Redesigning a minibinder against a tlde1 domain-containing protein

The target was a tlde1 domain-containing protein from Pseudomonadota.

Target sequence: MAEIFFYIREGWLVVKHNKKTRKIRATSGRPPSMNDPRKTSLKNEGPIPVGTYLIKPSELSDPSSFYDVLRRLHGDWGDWRVSLRPLPSTDTLGRSGFFIHGGGTLGSAGCIDIGGGVSGNADTNYLKKIIKNSKSNIQLNVIESMNILWDALPDHLQNKQNRYA

Starting binder: MKKLTDEERKERVNKIIEKYDKGKKLTSDDLQFMFGRAFALLLSGSKEDKKKAKRYIKIMKENPENFKVAEKLYPDFVKRLIREAKK

Modelled complex:
């Protein structure tokens, strides 16, 4: 079973599958708000809000249709995309329409863009395969930062933060 | 990005407690931050800090789905936190 974590501040999409971990570079939000967790409330600009989302494998759009080719030519999405469905516990801050996808340009507000352009790359193909082959829905946890627990520690304990390096 | 000061850490956890007191659901980020605060309080050893840490742990356990996310991210810290809270 796959588990996915997106860390807004560091711009990492971390995929855990079959006891293996893969880090994929990712962005969310438009410049100047890209990867800024303080900007998640900005509609049509900010990163995807923190919280838990579901990926339904059956909703994976792997563009082989005429309409998918037209979308790729406009550079809005890359090789594939899938909806990120917020759980009821996720405060979407009044926002909707969340996706994970690749792209030749910076993605739209509220999406997780993993790059790879219209043809994809090794990272995007890896994640696509995991989603496509999953028998169950996949949880994607959007988190402010990889270091949020460590950032909470008082100054005299901060040297332990290197555990993530 | 600049690290938080100790005052900013106290303020952030107080805002999380206010959110809890208003009956609002806490996020995984809220619980992760509270978890770090609770761990540090238990290590300080003072009676007042231990009491505060136990309150934070009680609050965290009331949200089992988001607490499971923290367990997946920091399993060794969660185990140690539970052990220290029993002393």

All structures and binding effects here came from computation, not measurement.

The first mutant changed binder glutamine 32 to isoleucine. Gln32, in the second helix, lay against Ile148 in a helix of the target. This variant was predicted to gain affinity, and it became the working design. Ile32 touched both Ile148 and Leu149 of the target, while binder Leu4 reached target Asp151 and binder Arg12 let go of Ile148. A branched hydrocarbon probably suited this greasy patch better than an amide, which is costly to bury without hydrogen-bond partners.

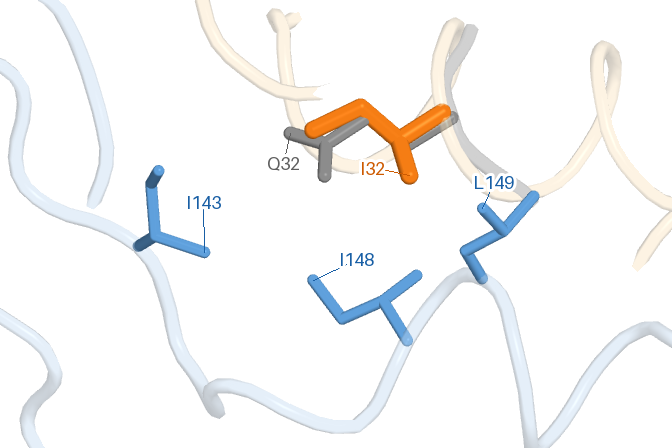
Glutamine 32 to isoleucine near target Ile143, Ile148 and Leu149, with the old side chain gray, the new one orange and target residues blue. In every panel, a dashed line is a polar contact in that particular model; the text goes by what most predictions agree on, which may be fewer bonds.

The next mutant changed binder serine 28 to asparagine. Ser28, also in the second helix, only grazed target Ile143. The edit had a neutral influence on predicted binding and was not kept. Asn28 formed a hydrogen bond to target Asn141, but such a bond may do little more than replace one to water.

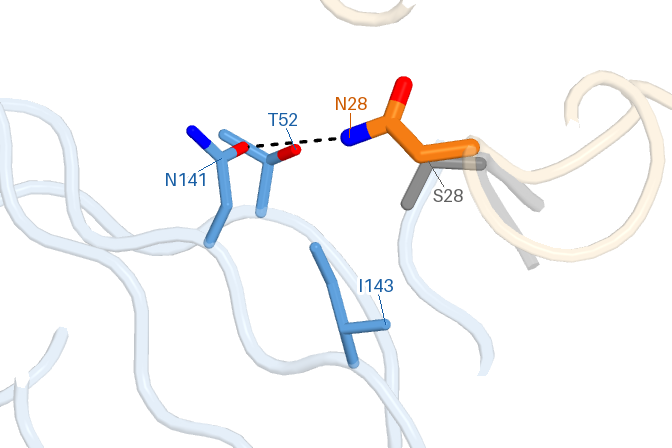
Serine 28 to asparagine near target Thr52, Asn141 and Ile143.

In the binder's first helix, arginine 9 was changed to lysine. Arg9 hydrogen-bonded to the backbone of target Asp151 and Leu153, rested against Ala152 and Leu153, and formed a salt bridge with Asp155. The edit left computed binding about unchanged, and arginine stayed. Lys9 retained only the salt bridge and the Leu153 backbone bond, while binder Phe39 settled against Leu153. A long, positive side chain seemed to be enough here.

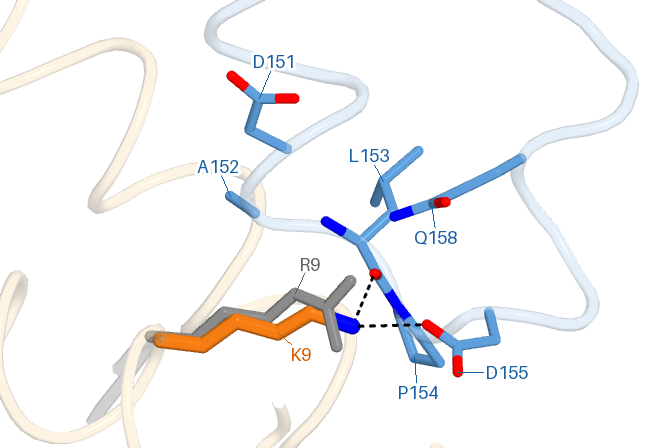
Arginine 9 to lysine near target Asp151, Ala152, Leu153 and Asp155.

Another mutant changed binder aspartate 29 to histidine. Asp29, in the second helix, touched target Val50, Ile143 and Ile148 and hydrogen-bonded to the backbone of Glu144, close to that residue's own negative charge. Taken alone, this variant was expected to bind far less tightly than the working design, and it was dropped. His29 touched Val50, Glu144 and Ile148 and hydrogen-bonded to Glu144, but the backbone bond was gone. The ring may have been too bulky for the site, despite removing the repulsion.

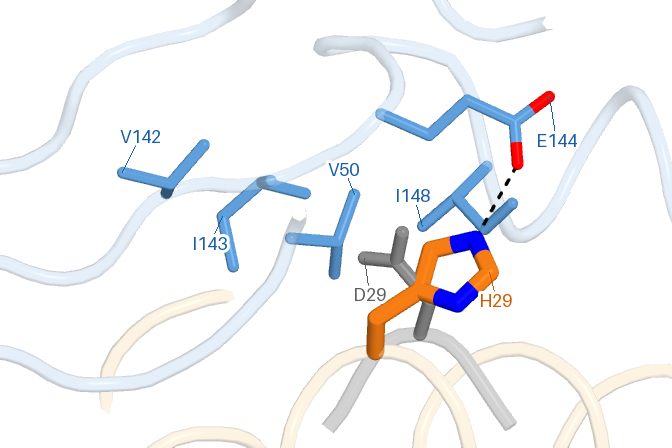
Aspartate 29 to histidine near target Val50, Ile143, Glu144 and Ile148.

Further along that helix, binder phenylalanine 39 was changed to alanine. Phe39 made only glancing contact with target Leu153. The modelled grip neither tightened nor loosened, so phenylalanine remained. Ala39 brushed Leu153 much as the ring had, suggesting that this position contributed little.

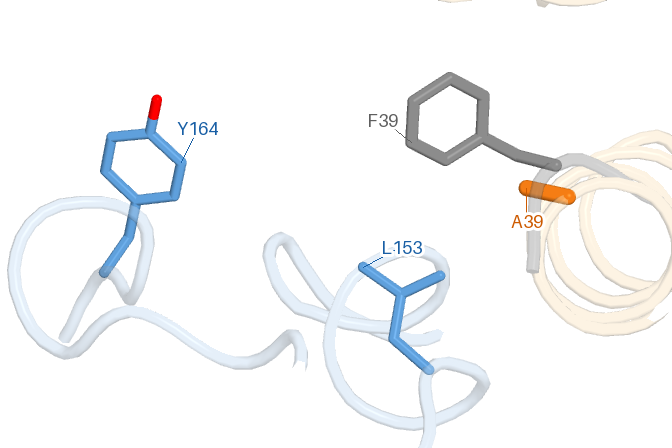
Phenylalanine 39 to alanine near target Leu153 and Tyr164.

Binder aspartate 29 was then changed to phenylalanine. The aspartate still sat among target Val50, Ile143 and Ile148, bonded to the Glu144 backbone. The variant was predicted to lose a great deal of affinity and was set aside. It could not be placed reliably on the target, so its contacts were unknown. Together with histidine, it suggested that the site had no room for a ring, even with hydrophobic neighbors.

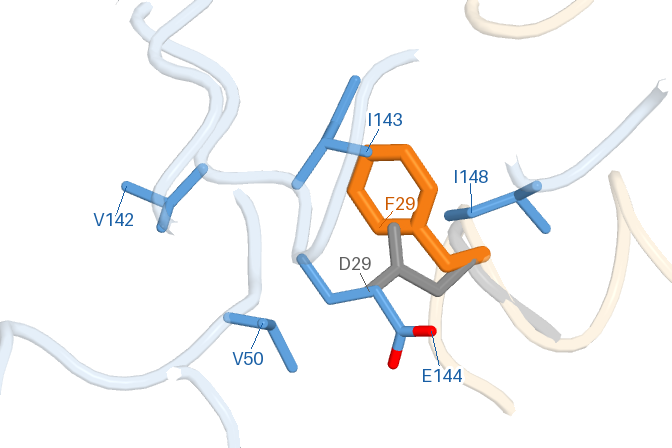
Aspartate 29 to phenylalanine, laid onto the earlier design's pose, near target Val50, Ile143, Glu144 and Ile148.

In the binder's fourth helix, leucine 73 was changed to phenylalanine. Leu73 leaned on Phe5 in a strand of the target. The edit disfavored binding in the prediction and was not adopted. Phe73 reached target Phe5, Tyr7 and Ile143, but binder Val69 lost its contact with target Asn141. The larger side chain may have nudged the helix off its seat, so touching more residues need not mean a better fit.

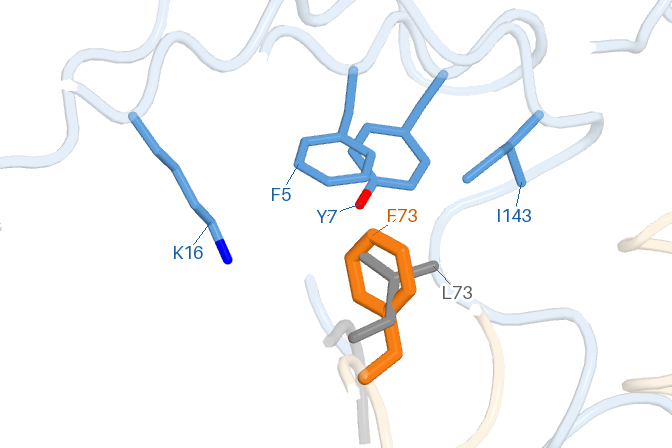
Leucine 73 to phenylalanine near target Phe5, Tyr7 and Ile143.

The following mutant changed binder leucine 43 to asparagine. Leu43, late in the second helix, lay against target Leu157. The edit left predicted binding about where it was, and leucine was retained. Asn43 still met Leu157, while binder Phe39 and Leu73 picked up target Leu153 and Ile143, respectively. Tolerance of a polar group suggested a partly exposed position.

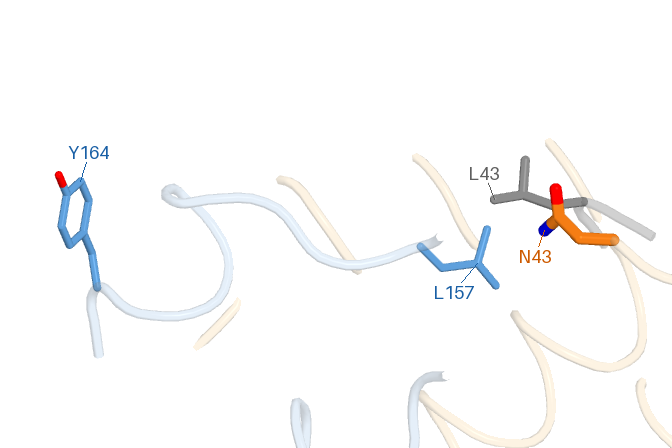
Leucine 43 to asparagine near target Leu157 and Tyr164.

Next, binder glycine 36 was changed to glutamine. Gly36, midway along the second helix, lightly contacted target Leu149, Ala152 and Leu153. On its own, this variant was expected to bind much less tightly than the working design, and it was discarded. No trustworthy arrangement of the complex emerged. Having no side chain, glycine probably let the two surfaces approach closely, leaving nowhere for glutamine to go.

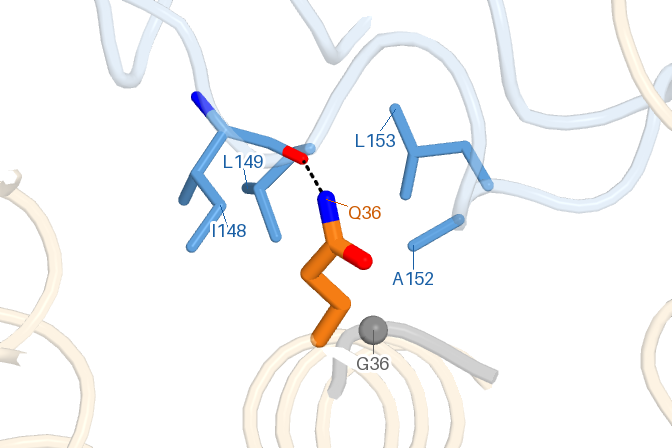
Glycine 36 to glutamine near target Ile148, Leu149, Ala152 and Leu153.

Another mutant changed binder aspartate 29 to serine. As before, the aspartate touched target Val50, Ile143 and Ile148 and bonded to the backbone of the like-charged Glu144. The predicted grip tightened, and this mutant became the working design. Ser29 kept the backbone bond while giving up the hydrophobic contacts, and binder Leu73 gained target Ile143. Unlike histidine and phenylalanine, serine removed the negative charge without adding bulk, which likely explained the difference.

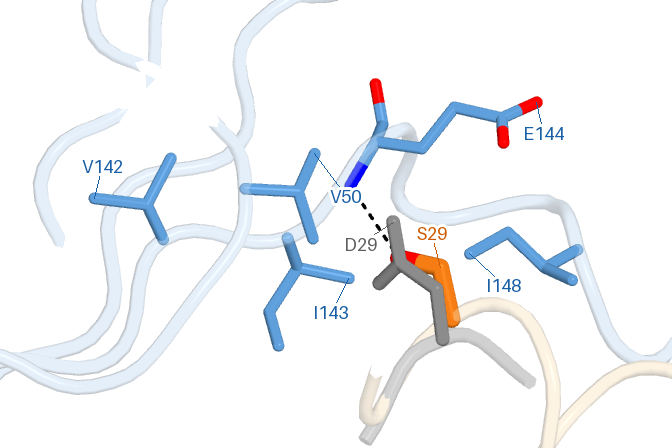
Aspartate 29 to serine near target Val50, Ile143, Glu144 and Ile148.

In the fourth helix, binder lysine 68 was changed to arginine. Lys68 had no lasting contact with the target. The variant kept its computed affinity, and the edit was not carried forward. Arg68 found no steady partner either, so one positive side chain had presumably just replaced another in solvent.

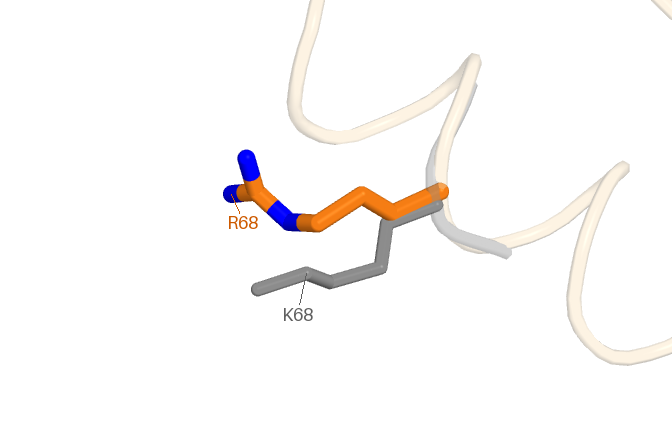
Lysine 68 to arginine, with no target residue close enough to be drawn.

In the loop before the second helix, binder lysine 25 was changed to valine. Lys25 hydrogen-bonded to the backbone of target Pro88 and lay along Ser89 and Asp91. The edit had no clear influence on modelled binding, so lysine stayed. Val25 merely skimmed Ser89, and binder Arg9 lost its packing against target Leu153 and Pro154. The lysine's contacts were perhaps too exposed to be worth much.

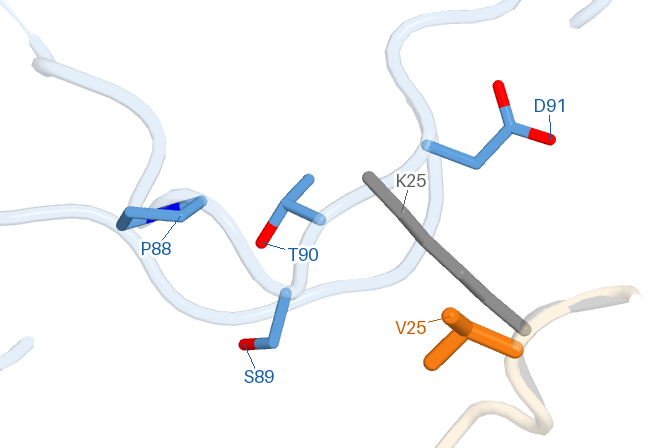
Lysine 25 to valine near target Pro88, Ser89 and Asp91.

In the fifth helix, binder phenylalanine 77 was changed to leucine. Phe77 rested against target Leu149 and Tyr164. The edit strengthened predicted binding and entered the working design. Leu77 itself hardly reached Leu149, but binder Phe35 now packed there, and binder Asn66 hydrogen-bonded to target Ser89, including its backbone. Binder Arg9 lost target Ala152, and binder Leu73 lost target Ile143. The gain was probably indirect, with the smaller side chain letting the binder settle differently.

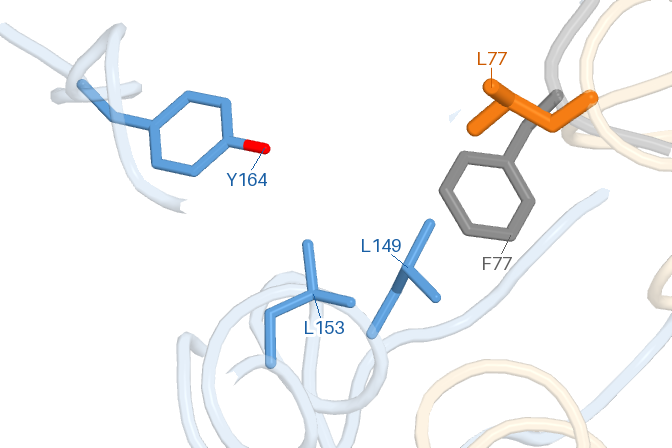
Phenylalanine 77 to leucine near target Leu149, Leu153 and Tyr164.

The next mutant changed binder lysine 72 to phenylalanine. Lys72, in the fourth helix, lay against target Glu3, formed a salt bridge with it and hydrogen-bonded to Gln139. By itself, this variant was expected to bind less tightly than the working design, and it was left behind. Phe72 touched target Glu3, Phe5 and Lys16; binder Arg9 regained target Ala152, and binder Val69 lost target Ile143. The ring's packing apparently could not repay the lost salt bridge and hydrogen bond.

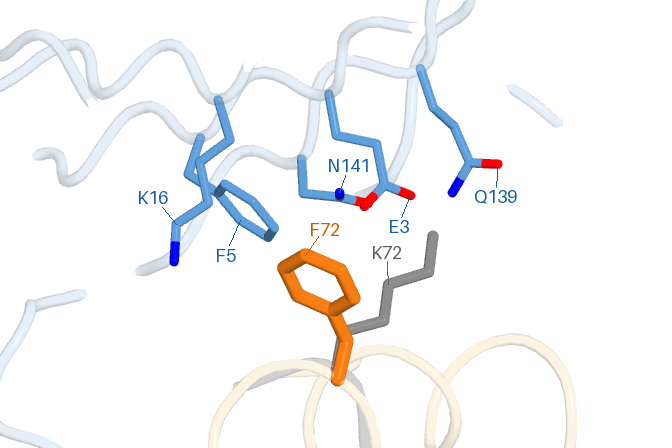
Lysine 72 to phenylalanine near target Glu3, Phe5, Lys16 and Gln139.

In the loop after that helix, binder tyrosine 74 was changed to tryptophan. Tyr74 sat against target Leu149. The computed grip stayed about the same, and tyrosine was kept. Trp74 also met Leu149. Binder Asp6 and Arg9 gained target Pro154 and Ala152, though Asp6 neared the like-charged Asp155, while binder Phe33 and Leu43 lost target Asp151 and Leu157. Either aromatic ring seemed able to do this job.

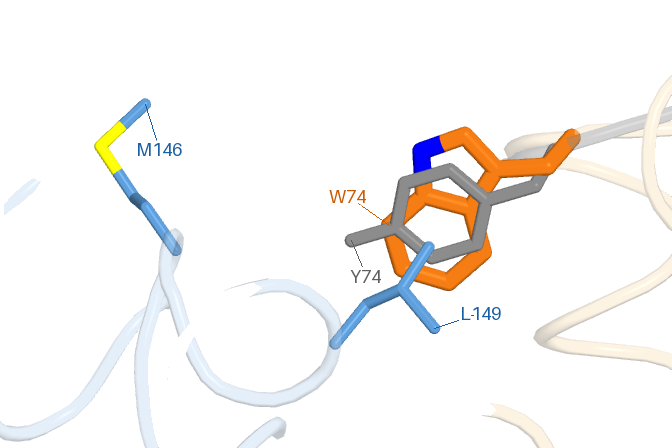
Tyrosine 74 to tryptophan near target Met146 and Leu149.

Binder serine 28 was again changed to asparagine, now alongside Ser29 and Leu77. Here Ser28 only brushed target Val50 and Val142. The variant was predicted to gain affinity and became the working design. Asn28 hydrogen-bonded to the backbone of target Val142, rather than to Asn141 as before, while binder Asn66 kept only its backbone bond to target Ser89. The intervening edits may have positioned the amide for a better partner, although their separate roles were not tested. An edit that was neutral in one background could thus help in another.

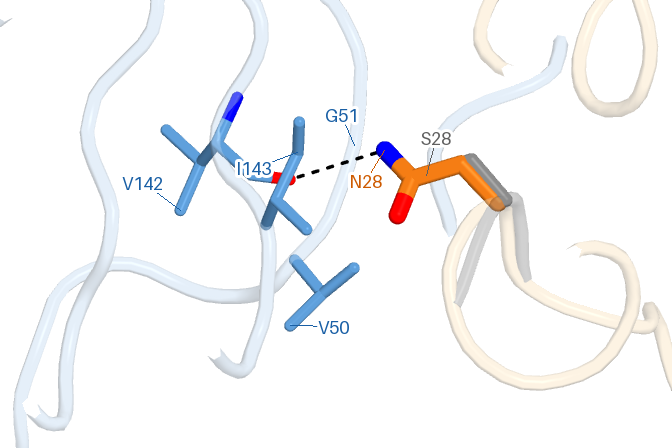
Serine 28 to asparagine near target Val50, Gly51, Val142 and Ile143.

That mutant was the best overall, carrying Asn28, Ser29, Ile32 and Leu77. It was predicted to bind far better than the starting binder, with a confidently modelled interface.

Final binder: MKKLTDEERKERVNKIIEKYDKGKKLTNSDLIFMFGRAFALLLSGSKEDKKKAKRYIKIMKENPENFKVAEKLYPDLVKRLIREAKK

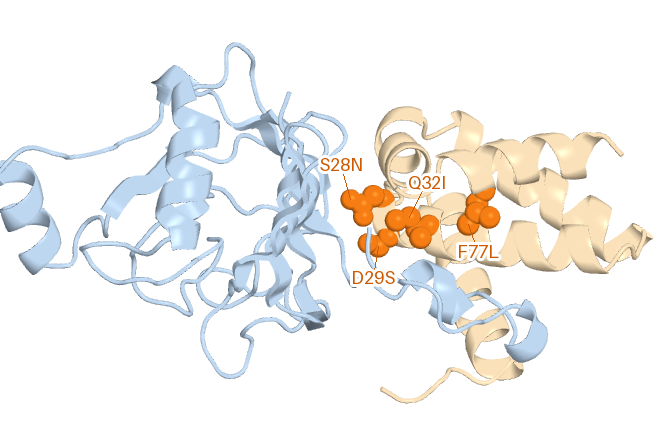
The whole final complex, with the target pale blue, the binder pale orange and the side chains that differ from the start as orange spheres.

The predictions favored a binder whose second helix lay closely against the target's hydrophobic Ile148, Leu149 and Ala152. That meant isoleucine at binder position 32, supported by Phe33 and Phe35, with glycine at 36, an aromatic ring at 74 and leucine rather than phenylalanine at 77. Beside this patch, the target backbone at Val142 and Glu144 was best served by compact, uncharged hydrogen-bonding side chains, asparagine at 28 and serine at 29. Positive residues at binder positions 9 and 72 matched target Asp155 and Glu3, and leucine at 73 suited target Phe5. Binder positions 25, 39, 43 and 68 tolerated the edits tried. The predictions argued against a ring or a negative charge at 29, glutamine's bulk at 36, and phenylalanine at 72 or 73.